Interviewer: What chemical problem does this site pose?

Designer: The target, a BFN domain-containing protein from Lactobacillaceae, presents leucines amid charged and polar groups. A binder has to cover greasy surface while compensating any polar groups it takes out of water.

Interviewer: The target sequence is: MKQVAGTILSIDDGTPSFLVTVDQATGKYGFFNTTVSEDKTALASVLDELHNDLAIDLESLRLSELTTCELDAENISLFVFDHVQVDASLESKASAHGLAFVQGNKLHELFHDVKFDAAPVFD

The starting nanobody, numbered sequentially rather than by an antibody scheme, is: QWQLVESGGGLVQAGGSLRLSCTASGFLSDDDEVGWYRQTAGNEREWVAFIIGSGRTKYADSVKGRFTISRDNAKNTVYLQMNSLKPEDTAVYYCAAYSYRSGSESWGQGTPVTVSS

Here is the predicted structure of the unmutated complex.
Amino acid sequence: MKQVAGTILSIDDGTPSFLVTVDQATGKYGFFNTTVSEDKTALASVLDELHNDLAIDLESLRLSELTTCELDAENISLFVFDHVQVDASLESKASAHGLAFVQGNKLHELFHDVKFDAAPVFD
Amino acid sequence: QWQLVESGGGLVQAGGSLRLSCTASGFLSDDDEVGWYRQTAGNEREWVAFIIGSGRTKYADSVKGRFTISRDNAKNTVYLQMNSLKPEDTAVYYCAAYSYRSGSESWGQGTPVTVSS
């Protein structure tokens, strides 16, 4: 089964934060991922998951970057969206699904799994 | 909702080139995400090349340096220039477009490409 990963970049007062999974046993961060169904594109699969789980208004999202990350020794696509304002309602919904917005400076270990084509900016 | 029509597929020798076209029946906004995918028999579709809304392009590792995606907004057409073709590139090629406004995607019917050794 083909997997695809996603995240959302939000900038608050110049500080970038990313939507990540939080492993409750270890505290380790990851990108959310879903299975690409044979009747959907990878992009549509990621966006449907974001909408279904977080009730995010898809019209407000924009794809900011498309790159690659490693999951279980396989390279999969990583879709990075932006144009989302994080508020308490969104944070509560994210937490209910094991997700959190975490500042990028706390994600160095996670970003080692990301394969940048050229110095993309996740400031 | 667009109707997308692919063209330009066919039979080509290894090392050769083809240019695929995808023409939309309606207006493609700069915000719409457009990509090319391919599928071999018995396998899932894989993305090949993608235009992000601003026109920046992304490619699967297997085609980087050989394929180029481009867009002509005046013609509502997206192109895939395929150079240095290999037998492994043999597939049915589909274009797809995603609209954030509608929350949905549209597919073309597919155009077969066969690369002979």
């Amino acid at each position: 089964m083909k997997q695809v990963a996603g995240t959302i970049l939000s900038i608050d007062d110049g500080t970038p934060s990313f939507l990540v999974t939080v492993d409750q046993a270890t505290g380790k961060y990851g990108f959310f991922n879903t299975t690409v169904s044979e009747d959907k594109t990878a992009l549509a699969s990621v966006l449907d998951e974001l909408h279904n789980d977080l009730a995010i208004d898809l019209e407000s999202l924009r794809l900011s970057e498309l790159t690659t990350c490693e999951l279980d020794a396989e390279n999969i696509s990583l879709f990075v969206f932006d144009h989302v304002q994080v508020d308490a309602s969104l944070e509560s919904k994210a937490s209910a699904h094991g997700l959190a917005f975490v500042q990028g400076n706390k994600l160095h270990e996670l970003f080692h799994d990301v394969k940048f084509d050229a110095a993309p900016v996740f400031d | 909702q667009w109707q997308l029509v692919e063209s330009g597929g066919g039979l080509v020798q290894a090392g050769g080139s083809l240019r695929l076209s995808c023409t939309a029946s309606g207006f493609l906004s700069d915000d719409d995400e457009v990509g090319w995918y391919r599928q071999t028999a018995g396998n899932e579709r894989e993305w090949v090349a993608f235009i992000i809304g601003s026109g920046r392009t992304k490619y699967a590792d297997s085609v980087k340096g050989r394929f180029t995606i481009s867009r002509d907004n005046a013609k509502n057409t997206v192109y895939l220039q395929m150079n240095s073709l290999k037998p492994e590139d043999t597939a049915v090629y589909y274009c797809a477009a995603y609209s954030y406004r509608s929350g949905s995607e549209s597919w073309g019917q597919g155009t077969p490409v066969t690369v002979s050794s």

What kind of evidence do we have?

Designer: Structures and binding outcomes alike are computed, so treat them as plausible estimates and not as measurements. Each round mutates the current lead, the best design so far.

Interviewer: Can E33W/K58R be regarded as beneficial for engaging the target?

Designer: No, it is predicted to be highly detrimental. Binder E33 starts against target L43 and L63, while binder K58 touches target L66 and forms salt bridges with E65 and D117. The variant cannot be placed reliably. Tryptophan may be too bulky, but the two mutations are not separated.

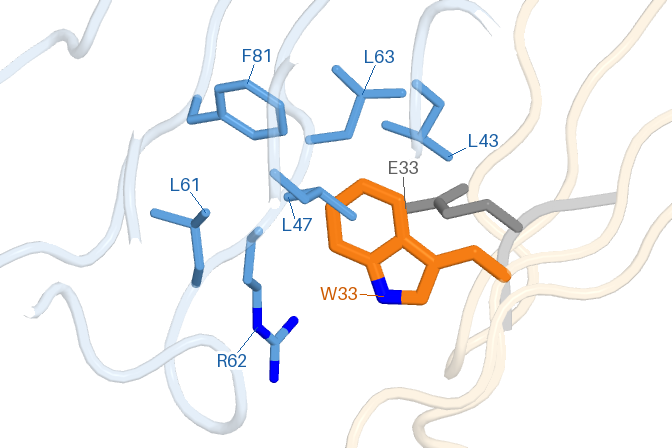
E33W near target L43 and L63, with the old side chain gray, the new one orange and target residues blue. Only one of the repeated predictions is pictured each time, with dashes for its possible hydrogen bonds; only those that persist from model to model count as bonds in the text.

Interviewer: Would Y98T/Y100H be a gain or a loss for binding?

Designer: A large predicted loss. Binder Y98 covers target L43, A44 and L47. Binder Y100 lies against target L47, L58, L61 and R62 and hydrogen-bonds to the L63 backbone. With both CDR3 tyrosines replaced, no dependable binding mode emerges, perhaps because smaller side chains cannot cover this hydrophobic patch.

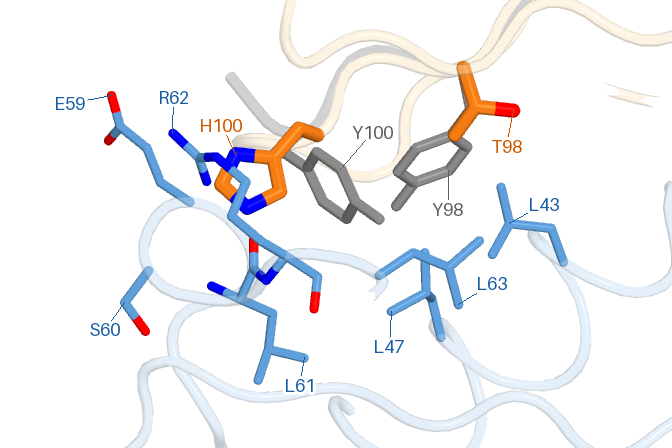
Y98T/Y100H laid onto the earlier design's pose, near target L43, L47, L61 and L63.

Interviewer: Would E105G tighten or loosen the grip on the target?

Designer: Loosen it greatly, according to the prediction. Binder E105 hydrogen-bonds to the backbone and side chain of target T41 and touches A44. Glycine has no side chain to do this, and the variant's placement is uncertain. Added loop flexibility might also contribute.

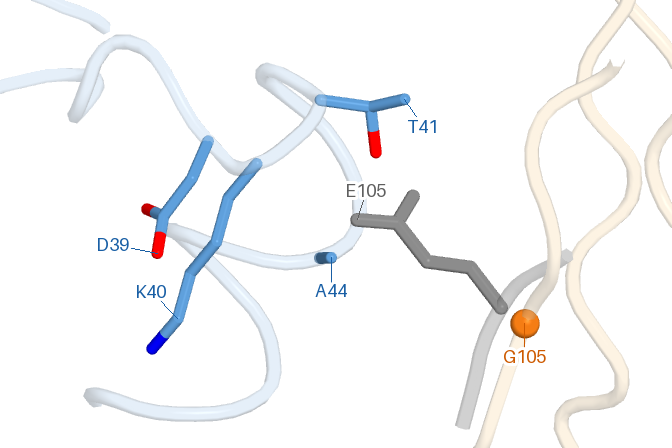
E105G laid onto the earlier design's pose, near target T41 and A44.

Interviewer: Say what D31N/F50V does to the interaction.

Designer: It loosens the modelled interaction. Binder D31 forms a salt bridge with target R62, which N31 only grazes, and binder Y100 loses its R62 contact too. Binder F50 covers target L43, L63 and L66, whereas V50 scarcely reaches L66. Lost charge pairing, lost hydrophobic coverage or both could be responsible.

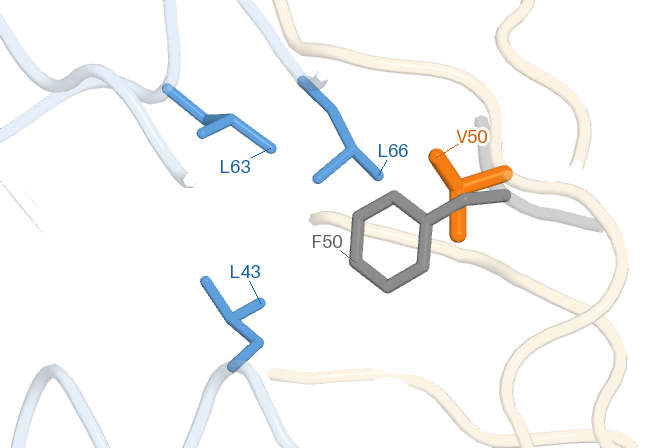
F50V beside target L43, L63 and L66.

Interviewer: Is the D31N/K58Y variant predicted to bind more strongly?

Designer: Yes, it is predicted to bind more strongly, and it becomes the current lead. Binder N31 meets target R62 with a hydrogen bond in place of the salt bridge. Binder Y58 gives up lysine's salt bridges, but hydrogen-bonds to the target L66 backbone and rests against L66 and P120, nonpolar partners that may suit a ring. Binder W47 shifts from target L66 to P120 and F122, while binder K64 and Y100 lose target D117 and R62, respectively. Neither mutation can take sole credit.

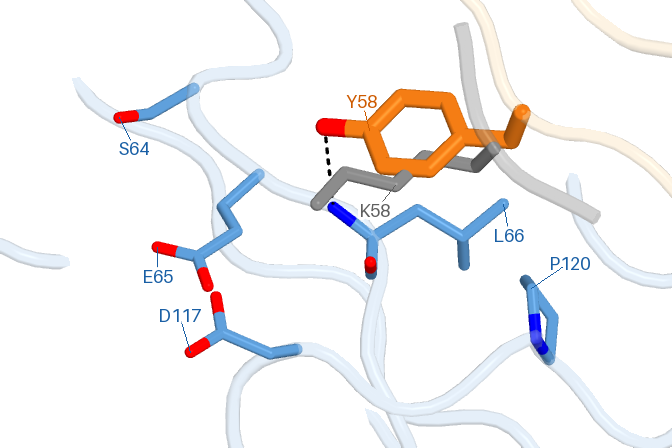
K58Y beside target E65, L66, D117 and P120.

Interviewer: If F50M/R56K were made, would binding suffer?

Designer: No, predicted binding actually improves, and both mutations join the current lead. Binder M50 only brushes target L66, giving up phenylalanine's broader leucine coverage. Binder K56 keeps the hydrogen bond to the target S64 backbone and adds a salt bridge with E65, which R56 lacks in the preceding lead. That pairing may outweigh the lost contact, though the mutations are not tested apart.

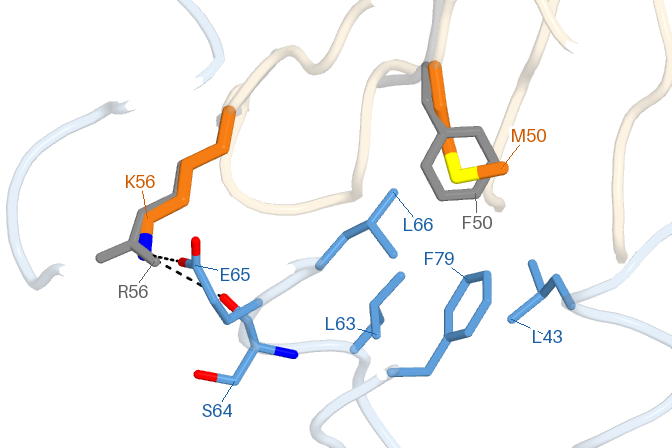
F50M/R56K beside target L43, L63, S64, E65 and L66.

Interviewer: Can M50F/I52E be considered beneficial?

Designer: No, the computed effect is severely detrimental. Binder M50 skims target L66 and binder I52 leans on target L63, but the variant has no trustworthy placement. Since earlier designs accommodate F50, the likelier culprit is glutamate, which puts a charge against a leucine.

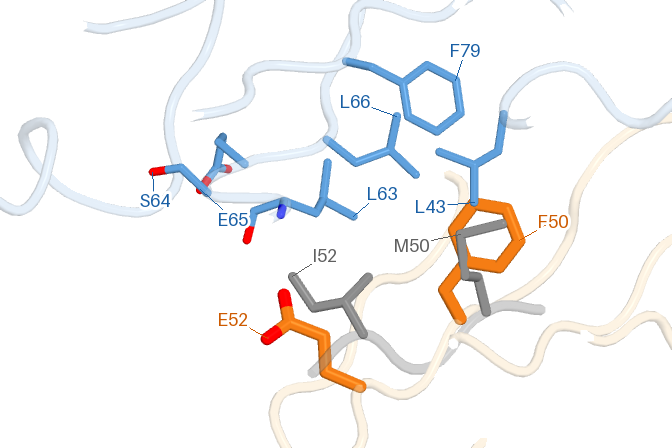
M50F/I52E beside target L43, L63, E65 and L66.

Interviewer: Would E33D be a gain or a loss?

Designer: A predicted gain, and it is carried forward. Binder D33 touches target L43 and L63, just as glutamate does, while binder Y100 gains a backbone-to-backbone hydrogen bond with target E59. The shorter acid may let the neighbouring loop settle differently, but its own contacts do not explain the improvement.

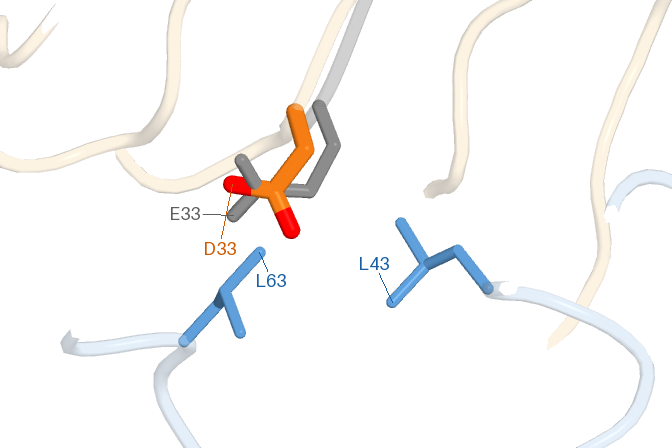
E33D beside target L43 and L63.

Interviewer: Would Y58N tighten or loosen the grip?

Designer: It is expected to loosen it. In the current lead, binder Y58 hydrogen-bonds to target E65 and lies across E65, L66 and P120. Asparagine still reaches L66 and P120 and bonds to the L66 backbone, but loses E65. The smaller amide apparently cannot span as much of this surface.

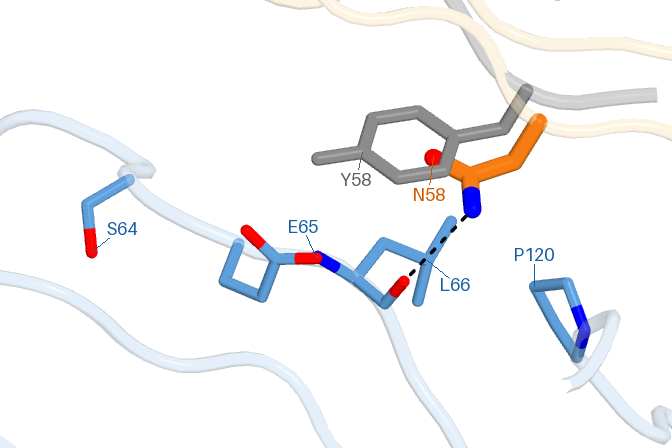
Y58N beside target E65, L66 and P120.

Interviewer: Tell me what Y98N does to the interaction.

Designer: It weakens the predicted interaction. Binder Y98 covers L43, A44 and L47 on a target helix, whereas N98 retains only L43. Binder M50 picks up target L43, but binder E44 loses a salt bridge with target K2. A small polar group seems a poor substitute for a ring on this nonpolar face.

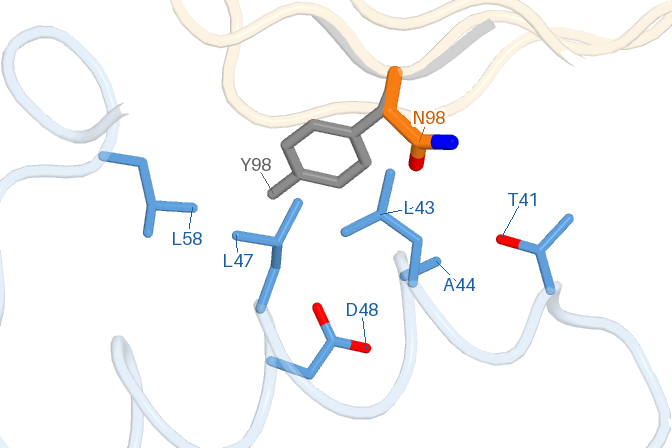
Y98N beside target L43, A44 and L47.

Interviewer: Is the M50F/Y58R variant predicted to bind more strongly?

Designer: No, its modelled binding is weaker. Binder M50 makes only glancing contacts, whereas F50 sits against target L43, L63 and L66. Binder R58 forms a salt bridge with target E65, bonds to the L66 backbone and keeps P120, but lacks tyrosine's close fit against E65 and L66. The added contacts do not add up to a better design, and the cost cannot be assigned to either mutation.

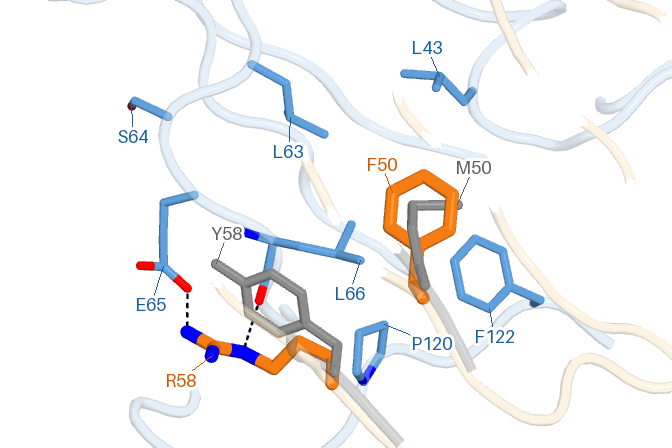
M50F/Y58R beside target L43, L63, E65, L66 and P120.

Interviewer: If Y58W/Y100I were made, would binding suffer?

Designer: Yes, it is predicted to suffer badly. Binder Y58 spans target E65, L66 and P120, while binder Y100 touches target L47 and L61 and shares a backbone bond with E59. The variant finds no convincing position. Both hydroxyls disappear and both shapes change, so either mutation could be at fault.

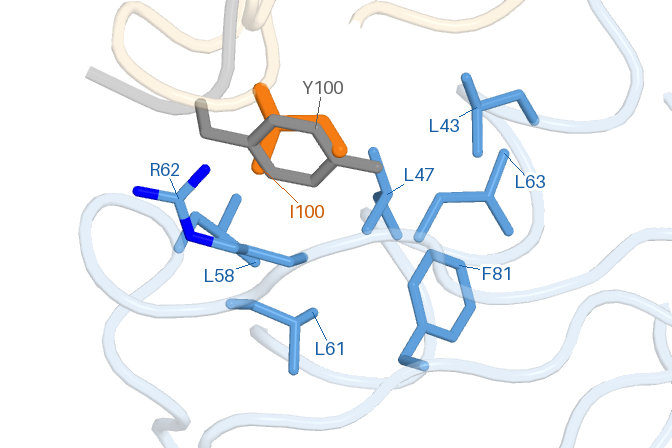
Y100I beside target L47, L58, L61 and L63.

Interviewer: Can N31W/D33Y be regarded as helpful for engaging the target?

Designer: No, it is predicted to be very harmful. Binder N31 rests against target R62, and binder D33 against target L43 and L63. With large aromatics at both CDR1 positions, the complex is too uncertain to read new contacts from. Crowding is a plausible cause.

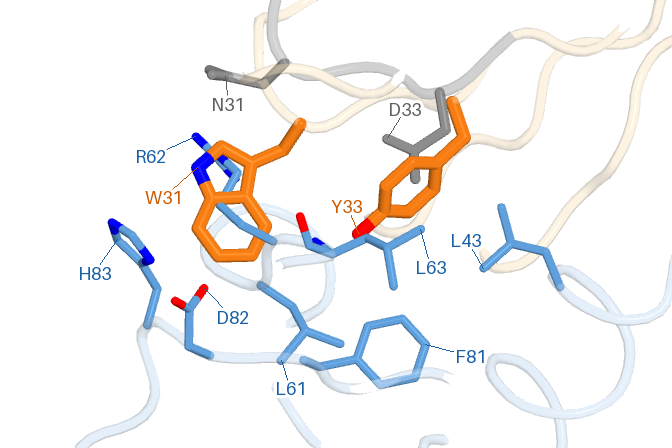
N31W/D33Y laid onto the earlier design's pose, near target L43, R62 and L63.

Interviewer: Would D33K be a gain or a loss?

Designer: A large computed loss, with no reliable bound arrangement. Binder D33 contacts target L43 and L63 without forming a salt bridge, so no broken ion pair explains it. Lysine is both longer and oppositely charged, and either property might be unwelcome here.

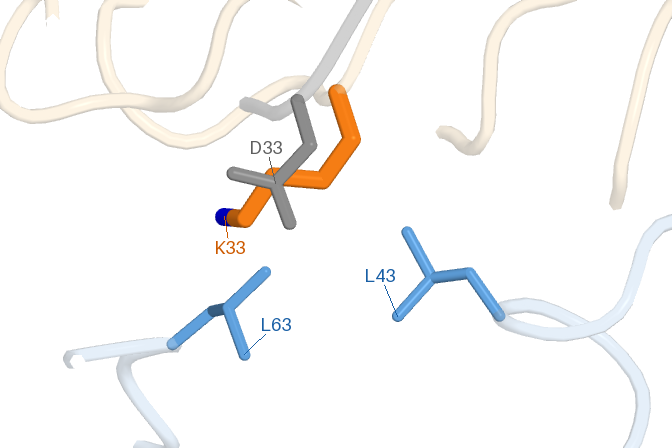
D33K beside target L43 and L63.

Interviewer: Would Y58R/R101L tighten or loosen the hold on the target?

Designer: Loosen it, the prediction says. Binder R58 forms a salt bridge with target E65, touches L66 and bonds to its backbone, but loses tyrosine's contact with P120. Binder L101 presses against target E59, which R101 hardly reaches. Binder I52 gains target E65, and binder S54 bonds to the target backbone at L63 and S64. Losing the ring, or placing leucine beside an acid, may outweigh these additions.

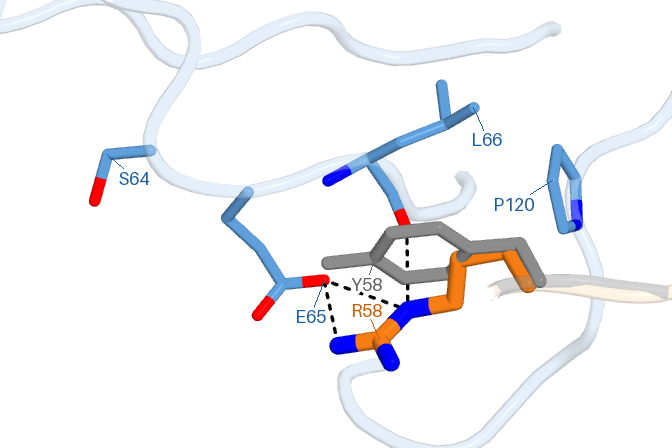
Y58R beside target S64, E65, L66 and P120.

Interviewer: Say what Y100L does to the interaction.

Designer: It sharply loosens the modelled interaction. Binder L100 keeps the contact with target L47 and the backbone bond with E59, but no longer reaches L61. Binder R101 gains contact with target E59, while binder E44 loses its salt bridge with target K2. Hydrophobicity alone seems insufficient, so tyrosine's reach, flat ring or hydroxyl probably matters.

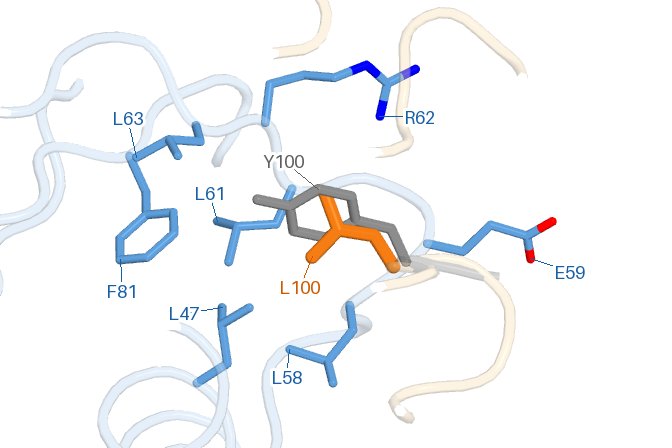
Y100L beside target L47, E59 and L61.

Interviewer: Is the Y100E variant predicted to bind more strongly?

Designer: No, it is predicted to bind far more weakly. Binder Y100 nestles against target L47 and L61, while the glutamate variant cannot be positioned with confidence. Removing the ring and bringing a carboxylate among leucines would probably cost both nonpolar contact and hydration.

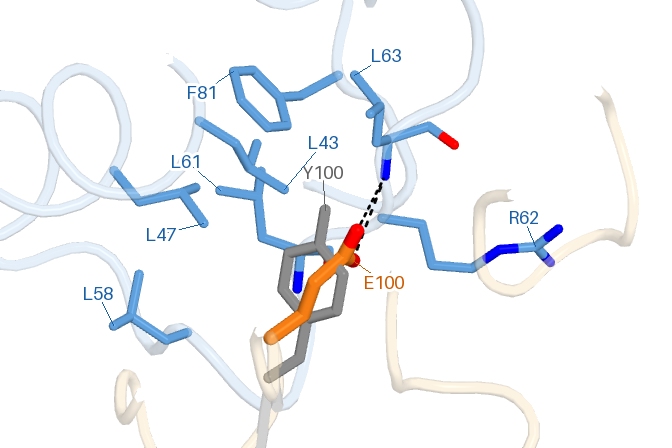
Y100E beside target L47, L58, L61 and L63.

Interviewer: Which design comes out best overall?

Designer: The one carrying D31N/E33D/F50M/R56K/K58Y. It is predicted to be far better than the start, and its interface is modelled with confidence.

Its sequence is: QWQLVESGGGLVQAGGSLRLSCTASGFLSDNDDVGWYRQTAGNEREWVAMIIGSGKTYYADSVKGRFTISRDNAKNTVYLQMNSLKPEDTAVYYCAAYSYRSGSESWGQGTPVTVSS

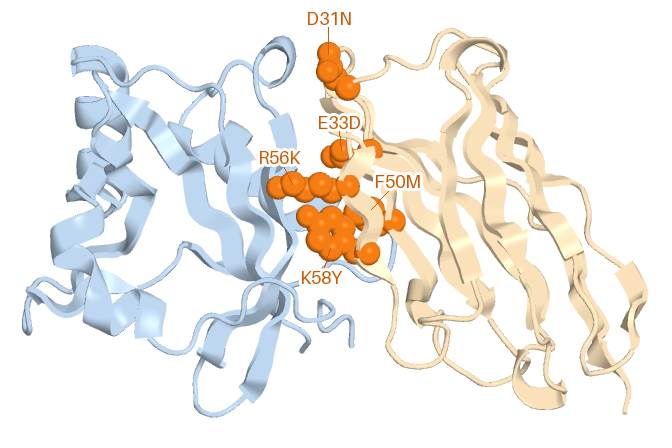
The whole final complex, with the target pale blue, the binder pale orange and side chains that differ from the start as orange spheres.

Interviewer: What does this target want from a binder?

Designer: The predictions favor tyrosines at binder positions 98 and 100, covering target L43, A44, L47 and L61, together with binder E105 hydrogen-bonding to target T41. They also favor a short acid at binder position 33, beside target L43 and L63, and a tyrosine at binder position 58, spanning target E65, L66 and P120.

Support is less direct for hydrophobic binder I52 against target L63, and for binder K56 pairing with target E65 and the S64 backbone, because those positions change only alongside others. The same caution applies to binder N31 and M50. In the binder framework, Y37 and W107 meet target T41, W47 meets target F122, and E44 pairs with target K2, though their importance is untested.

On the binder, the predictions argue against leucine or glutamate at 100, asparagine at 58 or 98, glycine at 105 and lysine at 33. Paired mutations also cast doubt on large aromatics at 33, an acid at 52 and arginine at 58. Overall, they favor tyrosine rings over the target's nonpolar patches, with polar groups placed where the target offers a partner.